# Designing a nanobody against S-adenosylmethionine decarboxylase proenzyme

A surface that mixes acidic and nonpolar side chains poses a chemical problem: covering hydrocarbon is favorable, but stripping water from nearby charges is costly. Here a nanobody (VHH) faces such a surface on the S-adenosylmethionine decarboxylase proenzyme of Candidatus Hadarchaeia. All structures and binding effects below are computed, and only experiments could confirm them.

Target sequence: MFVMGIHVIAEFFGVEAGRISRVDTVQEILERVVLESGLHPVDSAFHQFEPHGVSGFFLLRESHLSVHTWPEHRYVALDIFSCGSEEPAFKALDLLIKGLQPKSVKKHVIWRGPLEKD

Starting nanobody: QVQLQESGGGLVQAGGSLRLSCAASEHTVSRYAMGWFRQAPGKEREFVAAISASGIITYYADSVKGRFTISRDNAKRTQYLQMSSLKPEDTAVYYCAAKPRGSFSTRPERYDYWGQGTQVTVSS

Computed backbone of the complex, before any changes:
């Protein structure tokens, strides 16, 4: 398999509800993560659910970063797909952990690519 | 009902500098992403620069990277576009735009509020 990208899929458990309830709060955290991780945003979109909860997405030159929050379950589902260097994807995950402060994390790393190099 | 007003446009020689300002009528604009777009005669409106509501993320069109700087002062409800090393191809009407909820975009259709524009003319 020739590696073309890395897909980091993570579950954050035990996240304080106030940190993940509103777009303004979630967006600021994610903007810092994207900037400090060395990922290159080209667009973004965020949706506010009522009474609370956020879906957010960054389109990156490297592919994407997305989050979905469930404050009522203190839970965040997120994924980072990078077709460039692997380092920014892992750094972004570490910064997300620091910014969202989950009590525990479950992650999966999937290497993406064709079976043979052409 | 956010109203935006551009200022600072004018005539400048190639290699020169201008600073555009965009003043907003409402303090709530501090929660909005802000952008600059430009339109030359006979061309579609094109993206120039954007800044997130927090000011943390800035983004530039490739044609202006390294020459233009977007910034904002939320206390004054104003965003700025500092233009340096201006070229004749930068000649256009420059529009200030705002988008609620703090997300930025390079797409003009995602911006809800627009100024009337300010002319920038760069002579050779």
């Amino acid at each position: 398999m020739f590696v073309m990208g890395i897909h980091v899929i993570a579950e954050f458990f035990g996240v304080e509800a106030g940190r993940i309830s509103r777009v303004d709060t979630v967006q600021e955290i994610l903007e810092r993560v994207v900037l400090e991780s060395g990922l290159h945003p080209v667009d973004s979109a965020f949706h506010q659910f009522e009474p609370h909860g956020v879906s957010g997405f960054f389109l990156l030159r490297e592919s994407h970063l997305s989050v979905h929050t469930w404050p009522e379950h203190r839970y965040v589902a997120l994924d980072i797909f990078s077709c460039g260097s692997e380092e920014p994807a892992f750094k972004a995950l570490d910064l997300l952990i620091k910014g969202l402060q989950p009590k525990s994390v479950k992650k999966h790393v999937i290497w993406r690519g064709p079976l043979e190099k052409d | 009902q956010v109203q935006l007003q551009e200022s600072g446009g004018g005539l400048v020689q190639a290699g020169g500098s201008l600073r555009l300002s965009c003043a907003a009528s409402e303090h709530t604009v501090s929660r909005y992403a802000m952008g600059w777009f430009r339109q030359a005669p006979g061309k579609e409106r094109e993206f120039v620069a954007a800044i997130s509501a927090s000011g943390i993320i800035t983004y530039y069109a490739d044609s202006v990277k390294g020459r233009f700087t977007i910034s904002r002062d939320n206390a004054k409800r104003t965003q700025y576009l500092q233009m340096s090393s201006l070229k004749p191809e930068d000649t256009a009407v420059y529009y200030c735009a705002a988008k609620p909820r703090g997300s930025f975009s390079t797409r003009p259709e995602r911006y809800d509020y627009w100024g009337q524009g300010t002319q920038v003319t760069v002579s050779s």

Numbering runs sequentially along each chain rather than following an antibody scheme. Every mutation is in the binder, and each mutant is compared with its parent, the best design so far.

## The CDR2 and CDR3 loops

With R107→N in CDR3, the modelled complex seems about as tightly bound as before. Neither the starting design nor this mutant docks reliably, so the loss of charge cannot be tied to any contact. The parent stays.

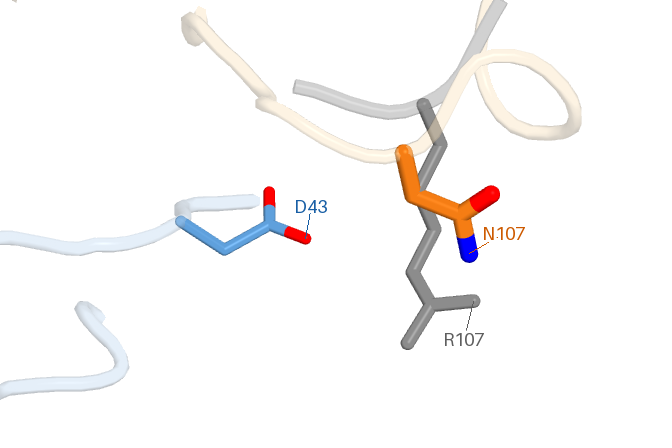
R107→N near target D43, with the old side chain in gray, the new one in orange and the target in blue. Each close-up shows one of several predicted models, with close polar atoms joined by dashes; the text follows the consensus of the predictions, so the two can differ.

In the presence of I57→K/Y59→W, predicted binding appears diminished. CDR2 gains a charge and a larger ring, but without a dependable placement for either design, contacts cannot explain the decline. The pair is dropped.

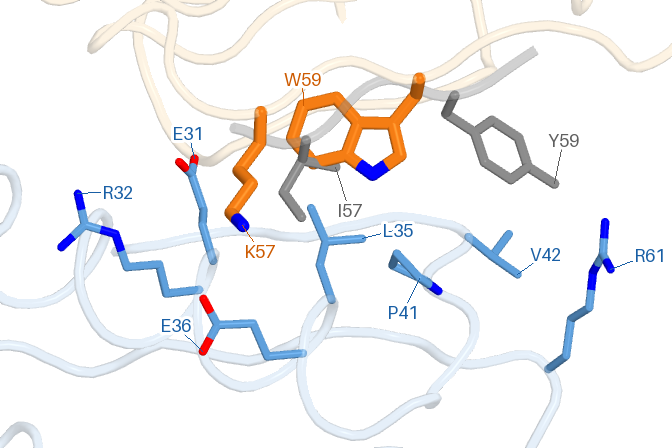
I57→K/Y59→W beside target E31, L35, P41 and R61.

According to the model, S52→N/G102→N/F104→R likely diminishes binding. Both loops gain an amide, and CDR3 trades a ring for a charge. The binder's placement remains uncertain, as does the cause, and the starting design is retained.

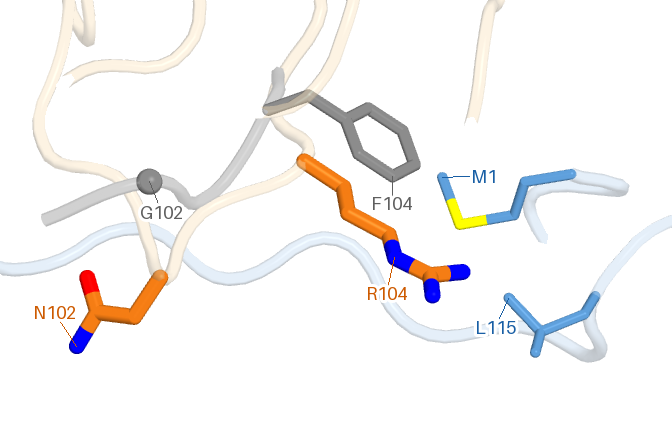
G102→N/F104→R near target M1 and L115, with the old binder laid onto the new pose.

For S54→K/I57→L/R107→Y, the prediction is much stronger binding, and a well-defined complex emerges. Binder K54 forms a salt bridge with target E28, while binder L57 rests against target E31 and L35 in a helix and F58 in a strand. Binder Y107 lies over target V42 and D43. Charge pairing and nonpolar burial plausibly cooperate, though no single mutation can take the credit. This mutant becomes the parent.

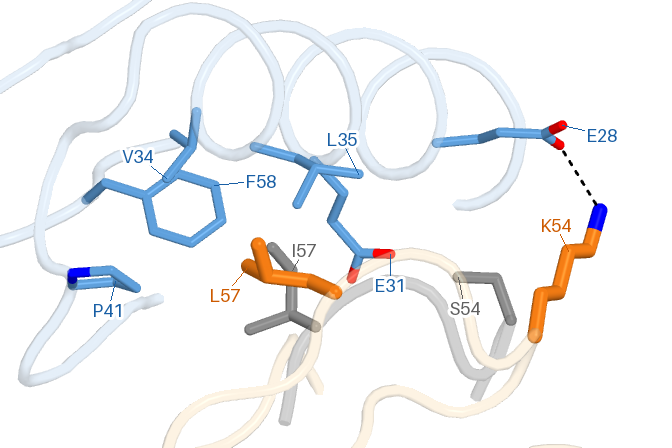
S54→K/I57→L among target E28, E31, V34, L35, P41 and F58.

## The strand edge and its surroundings

With S52→A/S103→D/F104→Q, the modelled complex seems far more loosely bound. In the parent, binder S52 and S103 hydrogen-bond to target E31, and binder F104 touches target P41. The mutant removes a hydroxyl, puts an acid near an acid and replaces a nonpolar ring with an amide. Any of these could explain why it no longer docks reliably, and none is kept.

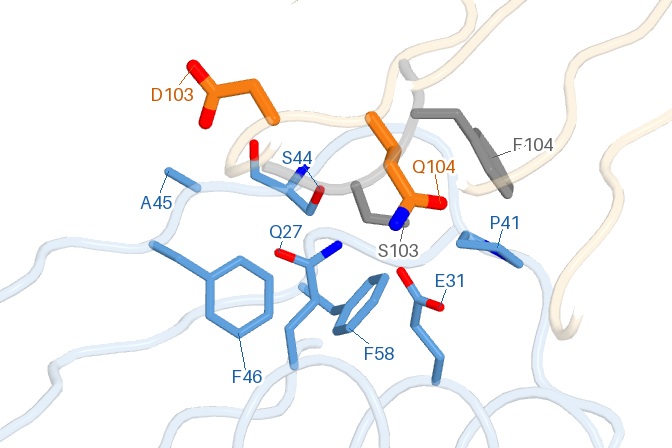
S103→D/F104→Q laid onto the parent's pose, near target E31, P41, S44 and F58.

In the presence of S105→T, predicted binding appears enhanced. Threonine keeps serine's hydrogen bond to target D43, though not its packing there. Elsewhere, binder L57 reaches target P41 and binder F104 reaches target F58, while binder R110 loses a hydrogen bond to the backbone of target S44. The branched side chain may steady CDR3 in a shape that seats the nonpolar residues better. T105 is carried forward.

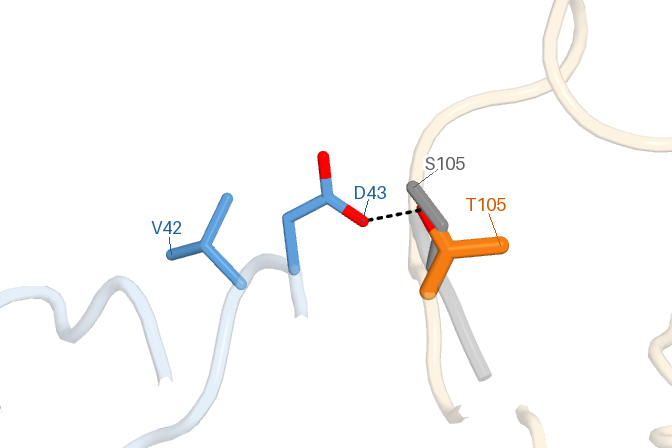
S105→T beside target V42 and D43.

The model suggests that L57→Y/T58→K/Y107→S greatly diminishes binding. In the parent, binder L57 fits between the target's helix and strands, binder T58 grazes target L35, and binder Y107 covers target V42 and D43. The mutant has no settled placement and is discarded. Tyrosine may crowd the leucine site, and serine may be too small to replace a ring.

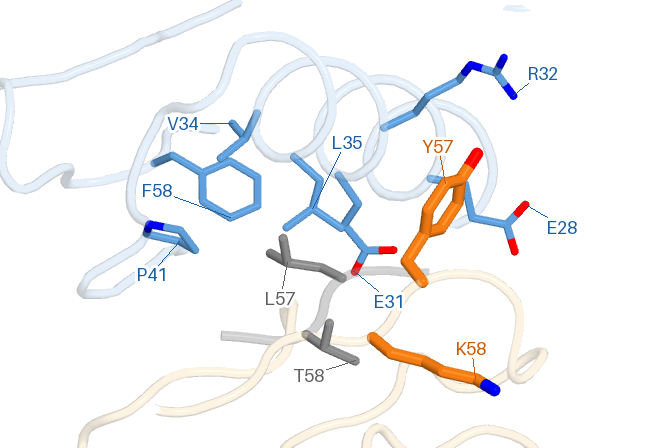
L57→Y/T58→K near target E31, V34, L35, P41 and F58.

For Y107→R, the prediction is much weaker binding. Where tyrosine lies against target V42 and D43, arginine only brushes D43. Binder T106 loses its backbone hydrogen bond with target V42, binder F104 leaves target F58, and binder Y59 shifts from target H40 to V42. A nearby acid evidently does not guarantee a salt bridge. The parent stands.

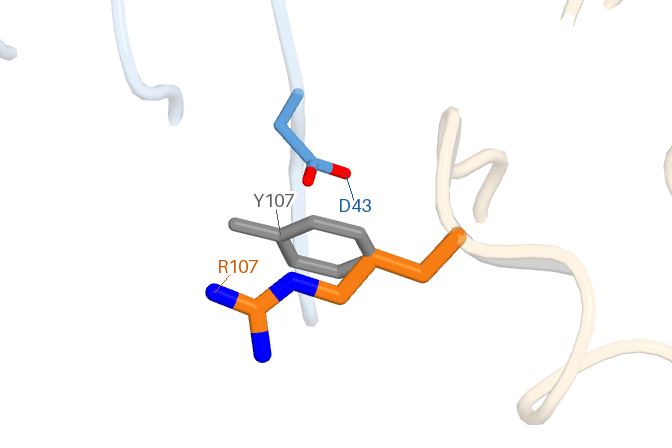
Y107→R near target D43, with the old binder laid onto the new pose.

With K99→D/Y107→R, the modelled complex seems more tightly bound. Binder R107 now covers target V42 and D43 as tyrosine does and adds a salt bridge to D43, while binder L57 gains target V34. Both mutations pass into the parent.

Only K99→D separates this mutant from the previous one, so it accounts for the rescue, although neither residue at 99 makes lasting contact with the target. Its effect is presumably indirect, perhaps through the shape or charge balance of CDR3.

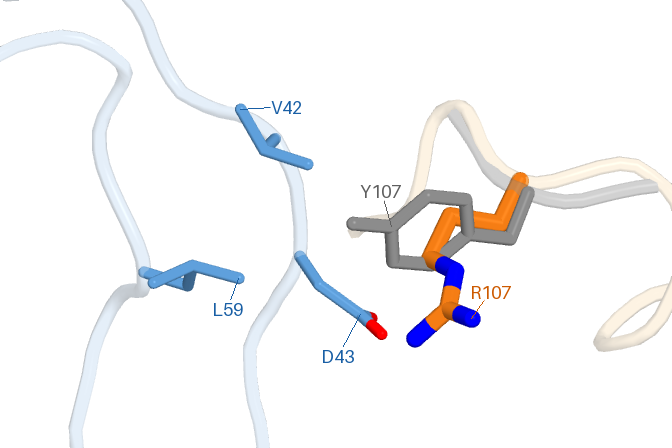
Y107→R beside target V42, D43 and L59.

## The patch between helix and strands, and its rim

In the presence of L57→M/Y59→L, predicted binding appears sharply diminished. Binder L57 touches target E31, V34, L35, P41 and F58, whereas methionine misses L35 and F58. Binder Y59 lies against target H40 and P41 and hydrogen-bonds to target R61; leucine, lacking both ring and hydroxyl, meets target V42 instead. The backbone bond from binder T106 also goes. Either mutation could be responsible, and neither is kept.

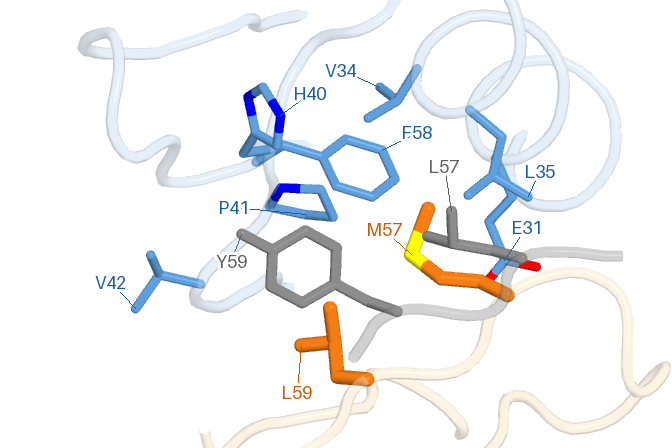
L57→M/Y59→L among target E31, L35, H40, P41, V42 and F58.

According to the model, F104→Y/R107→M/R110→I likely weakens binding severely. The parent's R107 and R110 both form salt bridges with target D43, which nonpolar replacements cannot do. Tyrosine also brings a hydroxyl to the ring that sits against target P41 and F58. Lost charge pairing, a buried polar group or both may explain why the mutant cannot be placed reliably. It is set aside.

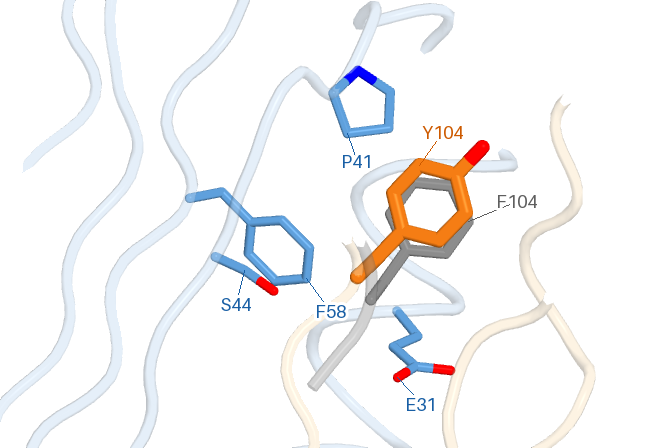
F104→Y near target E31, P41, S44 and F58.

For L57→I/R107→L, the prediction is weaker binding. Isoleucine, which branches closer to the backbone, keeps target V34 and P41 but loses E31, L35 and F58. Binder L107 still covers target V42 and D43, without the salt bridge. New packing between binder T105 and target D43 apparently does not compensate, and the parent is unchanged.

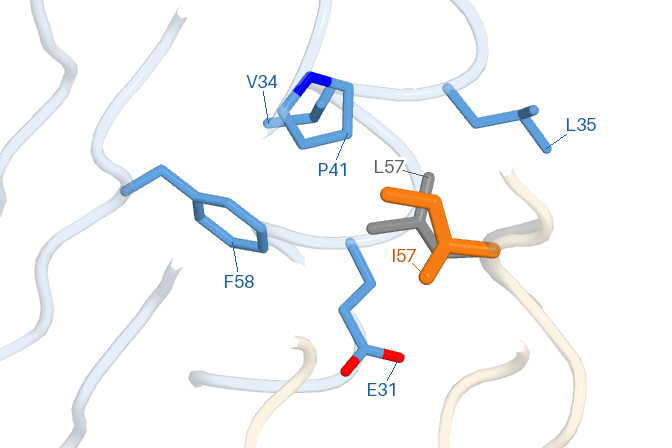
L57→I among target E31, V34, L35, P41 and F58.

With L57→M/G102→S/S103→R, the modelled complex seems far more loosely bound. Methionine again misses target L35, while binder residue 102 keeps its backbone hydrogen bond to target Q27. Binder S103 skims target Q27, S44, A45 and F46, but arginine skims only S44. Binder I56 also loses target E31, and binder F104 loses target F58, suggesting that the new side chains disturb their neighbors. The mutant is dropped.

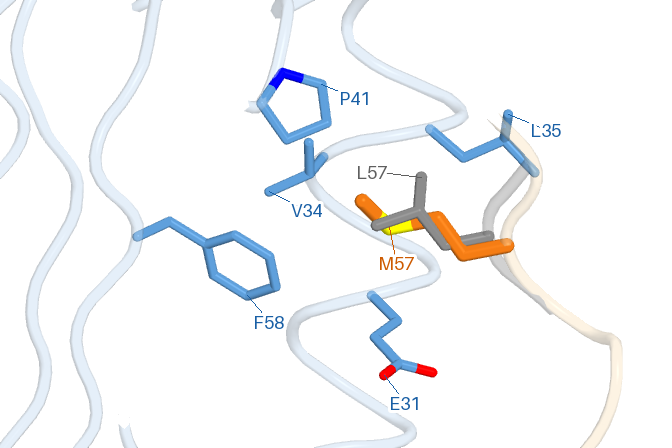
L57→M beside target E31, V34, L35, P41 and F58.

In the presence of S52→R/K54→P/L57→A, predicted binding appears greatly diminished. Binder R52 replaces a hydrogen bond to target E31 with a salt bridge, but proline gives up the bridge to target E28. Alanine reaches only target E31, and binder I56 loses its packing against target E28 and E31. The new ion pair seems insufficient to offset the lost hold on the helix, so the parent remains.

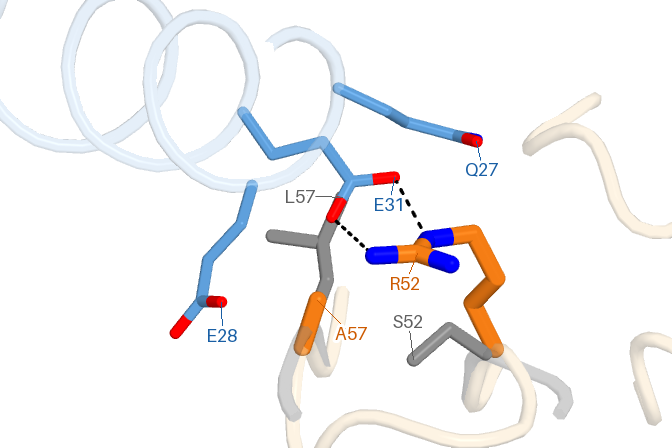
S52→R/L57→A near target Q27, E28 and E31, with the old binder laid onto the new pose.

The model indicates that L57→D likely causes a large loss of binding. Leucine's contacts with target V34, L35, P41 and F58 give way to an ill-defined complex. Aspartate is probably costly to bury among these residues and is likely repelled by target E31 as well. This single mutation isolates the importance of position 57, where leucine stays.

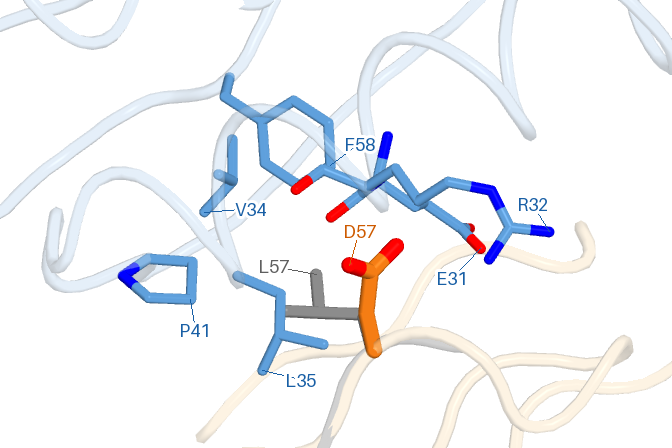
L57→D laid onto the parent's pose, among target E31, V34, L35, P41 and F58.

## CDR3 along the target backbone

For S103→V/F104→Y, the prediction is much weaker binding. Valine packs against target A45 and F46, which serine only skims. Tyrosine keeps target P41 and the backbone bonding to target S44, but exchanges target F58 for V42 and D43. The binder also loses the K54 salt bridge and the T106 backbone pairing, so the local gains may come from shifting the whole interface. Neither mutation is kept.

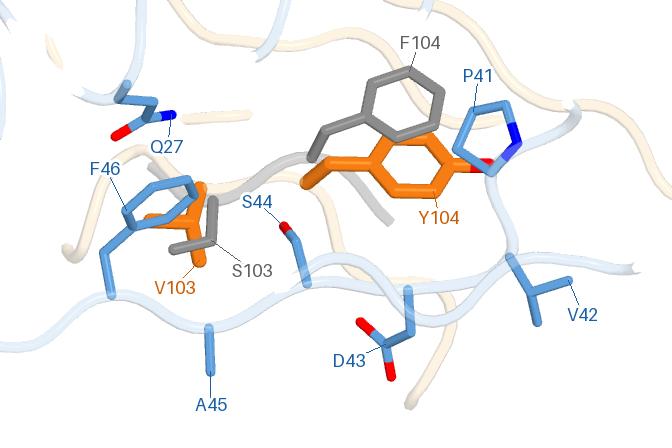
S103→V/F104→Y along target P41, V42, D43, S44, A45 and F46.

With F104→G/T106→I/R110→K, the modelled complex seems far more loosely bound. Glycine gives up the ring contacts with target P41 and F58 and the backbone pairing with target S44. Isoleucine keeps the backbone pairing with target V42 but lacks threonine's hydrogen-bonding hydroxyl. Lysine retains only the salt bridge to target D43. New polar contacts from binder R101 and S103 apparently cannot make up the difference, and the parent is retained.

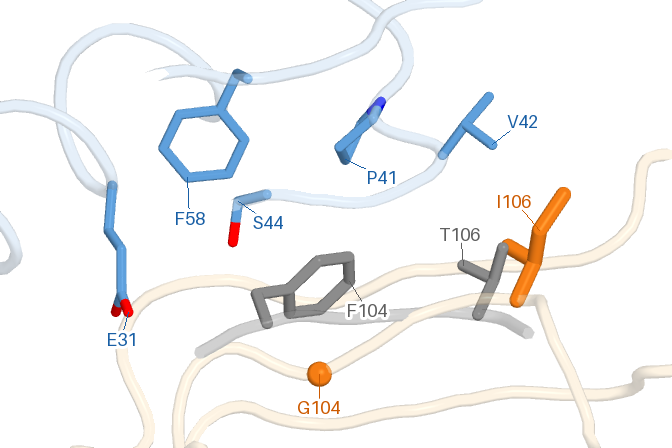
F104→G/T106→I near target P41, V42, S44 and F58.

## The whole interface

The best design overall carries S54→K/I57→L/K99→D/S105→T, with position 107 back at its original arginine. It forms a well-defined modelled complex and is predicted to bind far better than the start.

Final nanobody: QVQLQESGGGLVQAGGSLRLSCAASEHTVSRYAMGWFRQAPGKEREFVAAISAKGILTYYADSVKGRFTISRDNAKRTQYLQMSSLKPEDTAVYYCAADPRGSFTTRPERYDYWGQGTQVTVSS

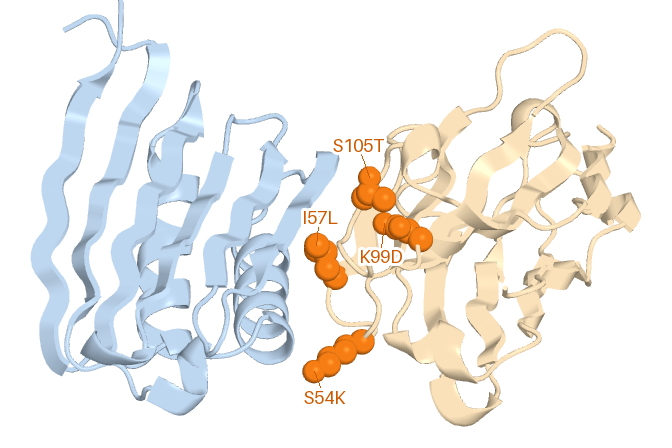
The final complex, with the target in pale blue, the binder in pale orange and side chains that differ from the start as orange spheres.

The predictions favor a nonpolar center with a polar rim. At the center, binder L57 and F104 share target P41 and F58, and the leucine extends to target V34 and L35. Along the helix, binder S52 and K54 meet target E31 and E28, with binder I56 packed alongside. Binder Y59 and D62 engage target R61.

Along the strand, the predictions favor backbone pairing from binder F104 and T106, threonine at 105, and arginines at 107 and 110 around target D43. Binder R107 is favored over tyrosine only when accompanied by D99.

The clearest thing to avoid is an acid at binder position 57. Less certainly, because those mutations come in groups, the predictions also disfavor reshaping L57, replacing F104 or Y59, enlarging S103, and removing the positive charges that face the target's acids.